Student: The target is RNA pyrophosphohydrolase from Pseudomonadota: MPRRLHGPHAAPAGAASPVTRSSAPGRPEAFRQNVGLMLIAADRRIFVGNRADRPDSWQMPQGGIDEGESPVEAACRELHEEVGTAKALLLRESAKWITYEVPEDRRPAHWKGRWRGQAQRWFALAFTGTDADIDIHAHDKEFDAWRWVTKHELLSLIVPFKRTVYEAVFEEFSDLL

The starting design is a 63-residue minibinder: LSEEVIEELKKDLRFYKKVVEAILEQAKNNKDPTPEETLEALEAAYERAKRGLKEKIEDYLKQ

A model of the two together, with the target as the first chain:
Amino acid sequence: MPRRLHGPHAAPAGAASPVTRSSAPGRPEAFRQNVGLMLIAADRRIFVGNRADRPDSWQMPQGGIDEGESPVEAACRELHEEVGTAKALLLRESAKWITYEVPEDRRPAHWKGRWRGQAQRWFALAFTGTDADIDIHAHDKEFDAWRWVTKHELLSLIVPFKRTVYEAVFEEFSDLL
Amino acid sequence: LSEEVIEELKKDLRFYKKVVEAILEQAKNNKDPTPEETLEALEAAYERAKRGLKEKIEDYLKQ
């Protein structure tokens, strides 16, 4: 049967969906359920992609959780869709949802005004492949470029409104970096 | 070696230890991978760690 691309450490049981649904049109209170991926290379550099829809917008892979999907299932799907590989080992899932607001002018149109930001579960993954296994064009067009960066480089690259959440993620996974 | 280089090497070793622990935990909690696949994963992780550390030391010694 197919080999697992993630380790046996499934998401902690009892992780409730903390997303707050929108309470008012135009001034949403809800957060979109989302997963983020910290894909760590053997030299402890971190995978980032440049958003195809915004120039110079480097970030770690992330995406929404589909209906009926667990956070870990979403993480596997996003790895496949955005990075184009299954060659990763799950090291850790974040203990909590980490939330952040997205400025109104940065909110994607496909949100249709429903969410003020994202509530994310983060997954630290050890990359087990080589650069040849990465194919950001294989399945979707989320990224138009990718690179390996140090933690410090990533904090300098990330858009300001995400910096605090990235700092929380780095603290959560500090023993892996 | 400077203290900074030593600390970076310690972080590399700590990370590789976490990778090995995850491989072993996966093998313990389910039967996929097989014992042979588990050994292959551990050997690959170990060789990658050794190569990476060697390269960092060699780069330091060239300075």
């Amino acid at each position: 049967m197919p080999r697992r691309l993630h380790g046996p450490h499934a998401a902690p049981a009892g992780a409730a969906s903390p997303v707050t649904r929108s309470s008012a049109p135009g001034r949403p209170e809800a957060f979109r359920q989302n997963v983020g991926l910290m894909l760590i290379a053997a030299d402890r550099r971190i995978f980032v992609g440049n958003r195809a829809d915004r120039p110079d917008s480097w970030q770690m892979p992330q995406g929404g959780i589909d209906e009926g999907e667990s956070p870990v299932e979403a993480a596997c799907r996003e790895l496949h869709e955005e990075v184009g590989t299954a060659k990763a080992l799950l090291l850790r899932e974040s203990a909590k949802w980490i939330t952040y607001e997205v400025p109104e002018d940065r909110r994607p149109a496909h949100w249709k005004g429903r969410w003020r930001g994202q509530a994310q579960r983060w997954f630290a993954l050890a990359f087990t492949g080589t650069d040849a296994d990465i194919d950001i064009h294989a399945h979707d067009k989320e990224f138009d470029a990718w690179r390996w960066v140090t933690k410090h480089e990533l904090l300098s690259l990330i858009v300001p409104f995400k910096r605090t959440v990235y700092e929380a993620v780095f603290e959560e996974f500090s023993d892996l970096l | 070696l400077s203290e900074e280089v030593i600390e970076e090497l310690k972080k590399d070793l700590r990370f590789y230890k976490k990778v090995v622990e995850a491989i072993l935990e996966q093998a313990k909690n389910n039967k996929d991978p097989t014992p042979e696949e588990t050994l292959e994963a551990l050997e690959a992780a170990y060789e990658r760690a050794k190569r990476g550390l060697k390269e960092k030391i060699e780069d330091y010694l060239k300075q």

Where do they meet?

Tutor: The structures here are predictions, and every outcome is computed from them rather than measured. The binder's first helix lays Phe15 against the target's Ile40, Arg44, Leu91 and Leu176, while binder Glu8 and Asp12 form salt bridges to that arginine. The second helix reaches target Ala42 and Arg44.

Student: What comes of glutamate 8 to aspartate with glutamate 25 to tyrosine? Glu8 has a salt bridge and a backbone hydrogen bond to target Arg44, and Glu25 rests on target Pro8.

Tutor: The calculation is essentially indifferent. Asp8, shorter but still acidic, keeps both interactions. Tyr25 finds no lasting partner, suggesting the proline contact matters little.

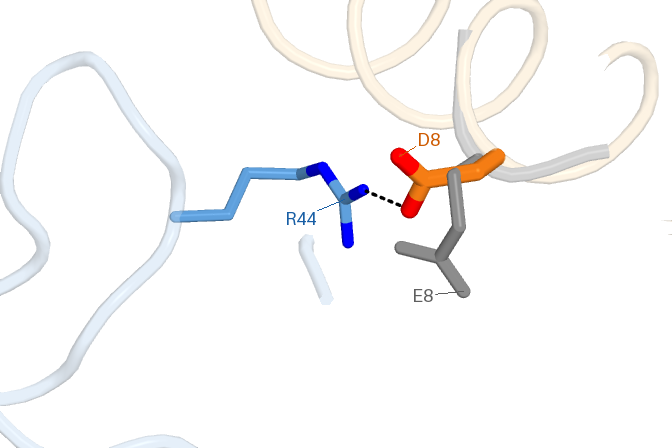
Glutamate 8 to aspartate by target Arg44, with the old side chain gray, the new orange and target residues blue. Here and below, any dashes link polar atoms that lie close in one sampled model; the text goes by what most predictions agree on, which may be fewer bonds.

Student: And lysine 18 to arginine with aspartate 32 to threonine? Lys18 pairs with target Asp175, touches Leu176 and lies near Arg92. Binder Asp32, in a loop, has no steady contact.

Tutor: This is computed to be neutral. Arg18 hydrogen-bonds to the target's Leu91 backbone, but the salt bridge goes, as do binder Arg14's bonds to target Asp175 and Leu177. Gains and losses may cancel.

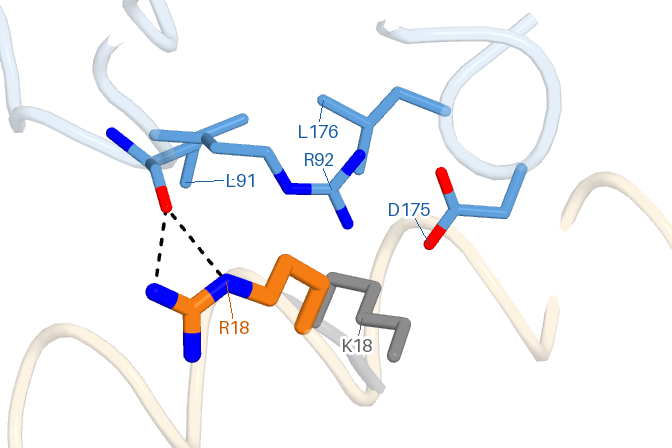
Lysine 18 to arginine among target Leu91, Arg92, Asp175 and Leu176.

Student: What about glutamate 8 to aspartate alone, beside target Arg44?

Tutor: It makes no appreciable computed difference, so the start remains the running best. Asp8 holds the arginine as Glu8 does, though binder Glu25 leaves target Pro8.

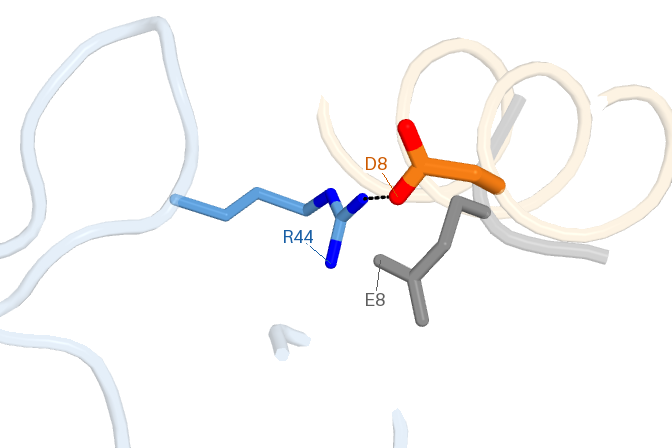
Glutamate 8 to aspartate beside target Arg44.

Student: Lys11 lies against target Arg44, and Lys56, on the second helix, puts a like charge near it. How do lysine 11 to glutamine and lysine 56 to glutamine fare?

Tutor: They are strongly disfavored by the calculation, which can no longer place the binder reliably. Easing repulsion sounds helpful, but Lys11's packing may be worth more. Either mutation could be responsible.

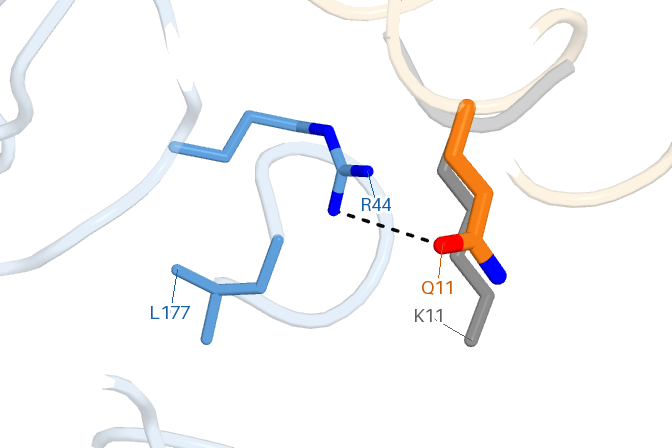
Lysine 11 to glutamine near target Arg44 and Leu177.

Student: Take aspartate 12 to phenylalanine with alanine 22 to isoleucine. Asp12 pairs with target Arg44, and Ala22 touches target Leu89.

Tutor: That mutant is computed to be unfavorable, and its placement is uncertain. Phenylalanine cannot form the salt bridge, and isoleucine may crowd a spot that fits alanine.

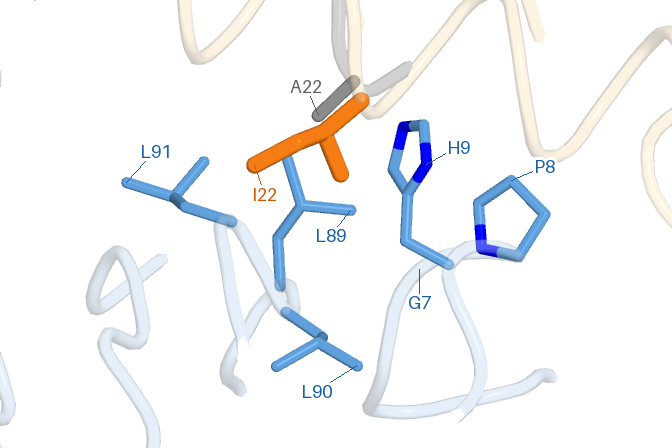
Alanine 22 to isoleucine, overlaid on the earlier pose, near target Pro8, Leu89 and Leu91.

Student: What if glutamate 8 to aspartate, at target Arg44, comes with glutamine 26 to asparagine? Gln26, on the first helix, grazes target His6, Gly7 and Leu89.

Tutor: The pair is strongly favored by the calculation and becomes the running best. Asp8 keeps its interactions, and Asn26 also brushes target Pro8. Binder Phe15 gains contact with target Ala42, and binder Arg48 with target Thr128. Since Asp8 alone is neutral, Asn26 or the combination seems responsible, perhaps by letting the helices settle better.

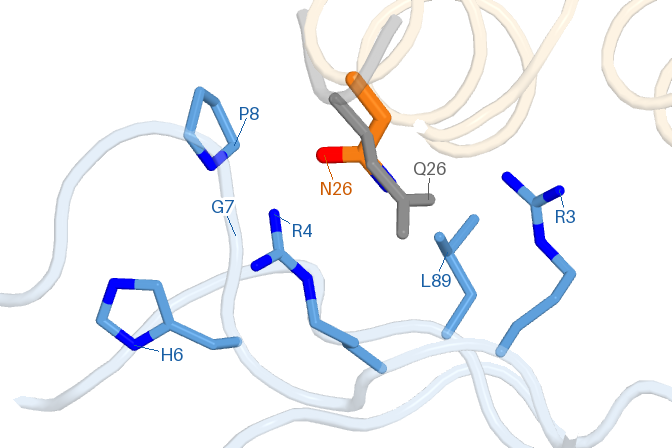
Glutamine 26 to asparagine near target His6, Gly7, Pro8 and Leu89.

Student: From there, what of aspartate 8 to methionine and lysine 11 to isoleucine? Both old residues engage target Arg44.

Tutor: They are computed to be highly unfavorable. The binder sits differently, with Ile11 still against the arginine but Met8 only skimming it. Losing the acid's salt bridge is a plausible cause.

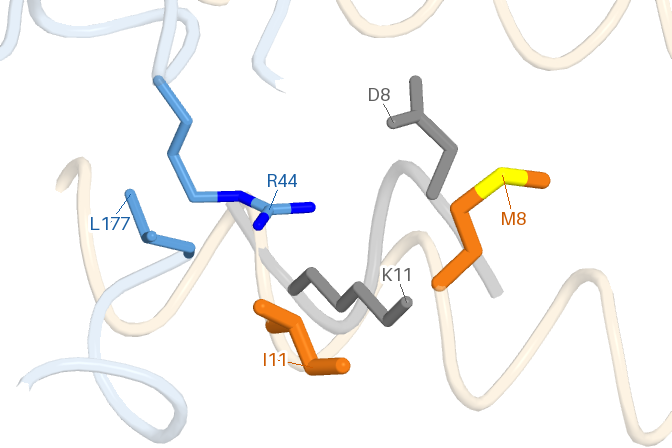
Lysine 11 to isoleucine and aspartate 8 to methionine, with target Arg44 and Leu177.

Student: And at those same contacts, aspartate 8 to glutamate with lysine 11 to tryptophan?

Tutor: The calculation heavily disfavors them. Glu8 keeps the hydrogen bond without the salt bridge, and Trp11 leans on target Asp175. The binder shifts, gaining packing on target Ala41, Ala42 and Thr128 but losing its own Arg14 contacts. Glutamate is tolerated in the starting design, so tryptophan's bulk is the likelier cause.

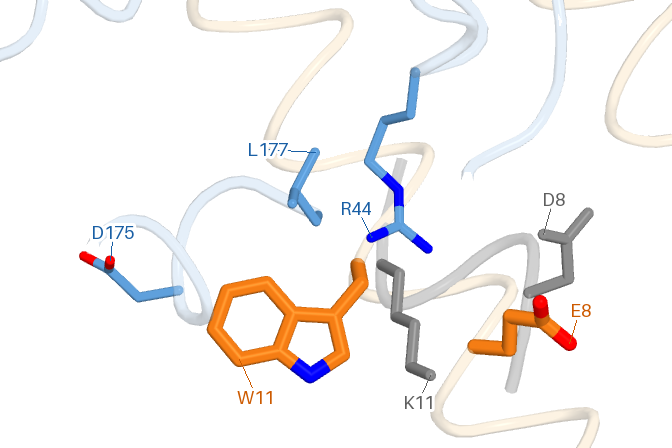
Lysine 11 to tryptophan and aspartate 8 to glutamate, with target Arg44, Asp175 and Leu177.

Student: How about lysine 11 to glutamate with arginine 48 to lysine? Lys11 flanks target Arg44, while Arg48, on the second helix, touches target Thr128 and hydrogen-bonds to its backbone.

Tutor: This is computed to be very unfavorable, with no dependable arrangement of the complex. An acid might attract the arginine, but the shorter side chains may sacrifice packing and the backbone bond. Their effects can't be separated.

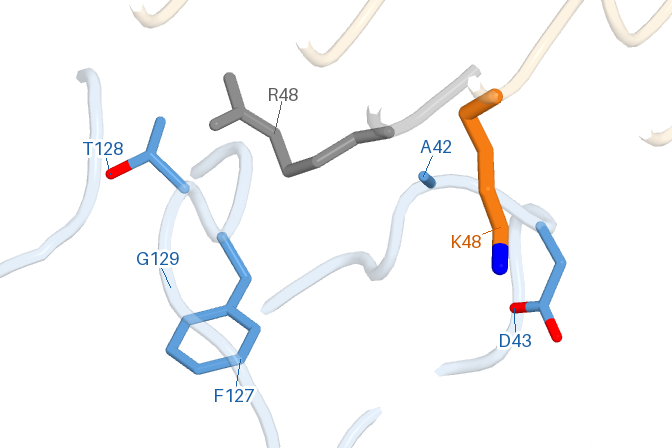
Arginine 48 to lysine near target Ala42, Asp43 and Thr128.

Student: What does aspartate 12 to glutamine do, at its salt bridge with target Arg44?

Tutor: It is strongly disfavored by the calculation, leaving the binder's position unresolved. Glutamine can hydrogen-bond but is neutral and longer, so this site probably needs aspartate's charge, its size, or both.

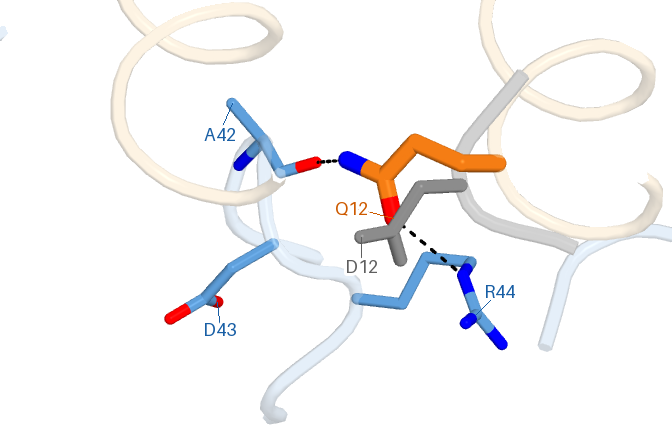
Aspartate 12 to glutamine by target Ala42, Asp43 and Arg44.

Student: Consider lysine 11 to alanine with lysine 56 to arginine, both neighbors of target Arg44.

Tutor: The computed effect is very unfavorable. Ala11 hardly reaches target Arg44 and Leu177, and Arg56 retains the like charge. Binder Arg48 gains a bond to target Gly129, but binder Arg14 loses its contacts. Lys11's long chain may help seat the helix, though no mutant changes it alone.

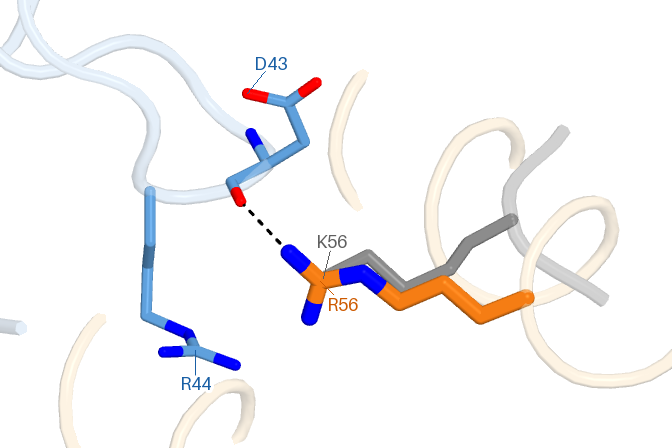
Lysine 56 to arginine near target Asp43 and Arg44.

Student: Tyr60, on the second helix, makes no consistent target contact. What about tyrosine 60 to glutamate?

Tutor: The calculation disfavors it. Glu60 has no partner either, and binder Phe15 loses target Ala42. The contacts don't explain how that arises.

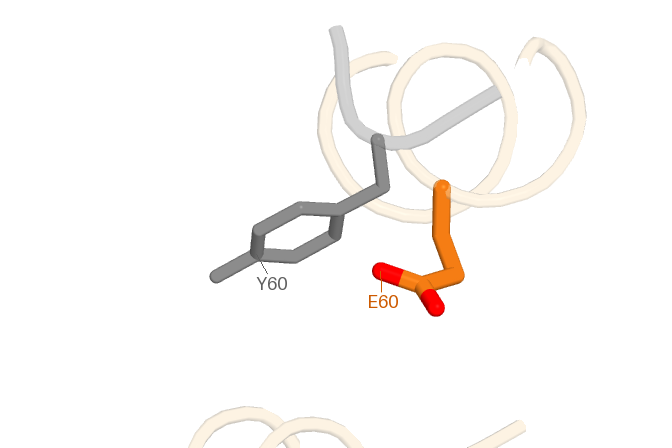
Tyrosine 60 to glutamate, with no target residue close enough to draw.

Student: And lysine 18 to isoleucine? Lys18 still pairs with target Asp175, beside Leu176 and Arg92.

Tutor: That is computed to be favorable, giving a new running best. Ile18 rests against target Asp175 and Leu176. Nonpolar packing and relief from target Arg92's like charge apparently outweigh the lost salt bridge.

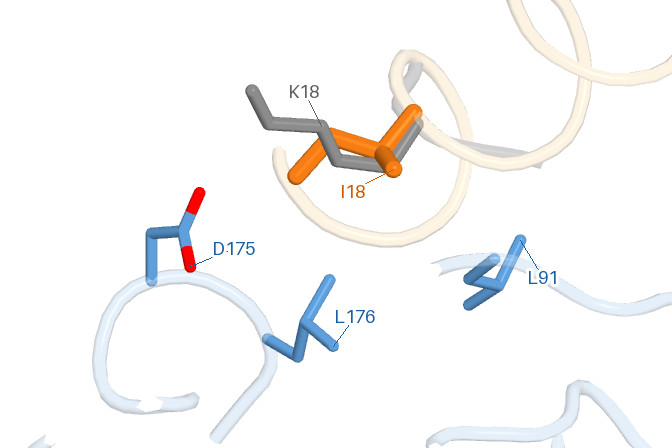
Lysine 18 to isoleucine among target Leu91, Asp175 and Leu176.

Student: What of phenylalanine 15 to tyrosine with alanine 45 to threonine? Phe15 nestles among target Ile40, Ala42, Arg44, Leu91, Ala126 and Leu176. Ala45, on the binder's second helix, has no regular contact.

Tutor: The calculation favors this mutant, and both mutations carry forward. Tyr15 keeps most of the ring's packing and hydrogen-bonds to the target's Ile40 backbone, while Thr45 lightly touches target Ala42 and Thr128. The new hydrogen bond is a likely contributor, but isn't isolated.

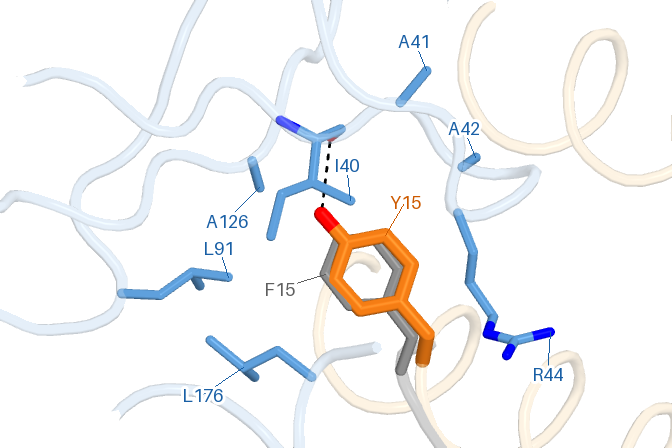
Phenylalanine 15 to tyrosine among target Ile40, Ala42, Arg44, Leu91 and Leu176.

Student: How does aspartate 12 to tyrosine fare, at the salt bridge to target Arg44?

Tutor: It is computed to be highly unfavorable, and no trustworthy binding mode emerges. As with phenylalanine and glutamine, the small acid is gone, and a ring seems no substitute.

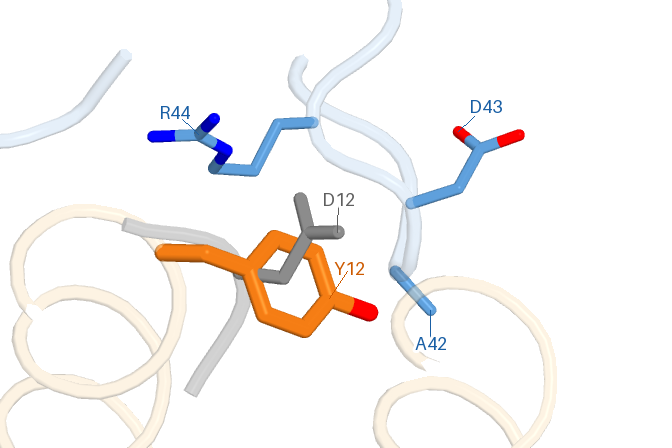
Aspartate 12 to tyrosine by target Ala42, Asp43 and Arg44.

Student: And alanine 44 to histidine, where the binder's second helix meets target Gly129?

Tutor: It comes out about level, so the running best keeps alanine. His44 contacts target Gly129 and Thr130 and bonds to the Thr128 backbone. Taking a polar ring out of water may offset those gains.

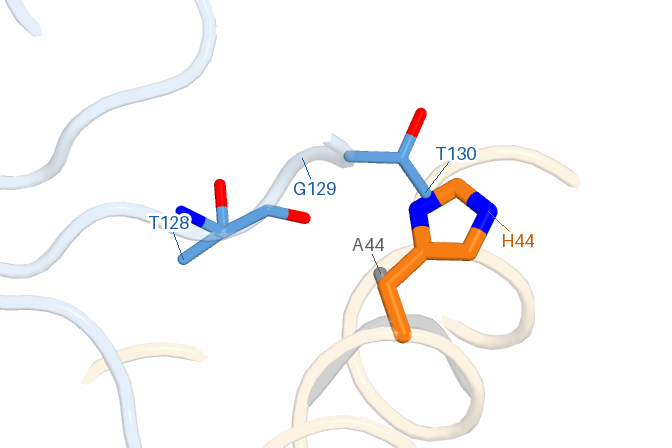
Alanine 44 to histidine beside target Thr128, Gly129 and Thr130.

Student: Which design is best overall?

Tutor: The one carrying Asp8, Tyr15, Ile18, Asn26 and Thr45, which the calculation strongly favors over the start: LSEEVIEDLKKDLRYYKIVVEAILENAKNNKDPTPEETLEALEATYERAKRGLKEKIEDYLKQ

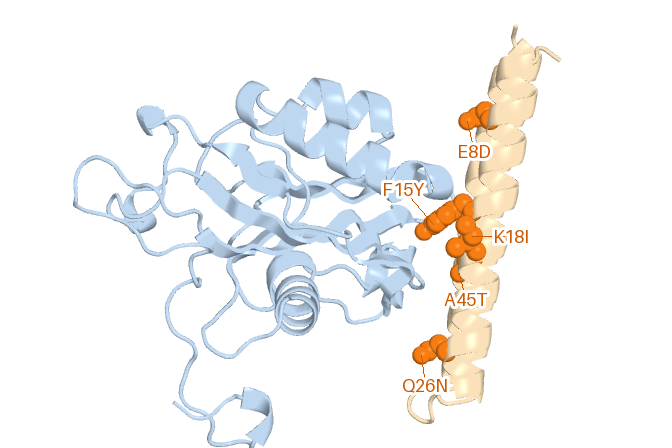
The final complex, with the target pale blue, the binder pale orange and changed side chains as orange spheres.

Student: So what does this target want from a binder?

Tutor: The predictions favor acids at binder positions 8 and 12 around target Arg44, with the clearest evidence for Asp12, and Lys11 lying alongside. They favor an aromatic ring at 15, with tyrosine reaching the target's Ile40 backbone, and nonpolar isoleucine at 18 against target Leu91 and Leu176. The shorter amide, asparagine, appears to suit position 26 by target Leu89.

In the final model the second helix adds salt bridges, from binder Arg48 to target Asp131 and binder Glu55 to target Arg45. The predictions argue against removing the acids at 8 and 12, replacing Lys11 (though it only changes alongside other residues), or assuming that a residue outside the interface, like binder Tyr60, is free to change.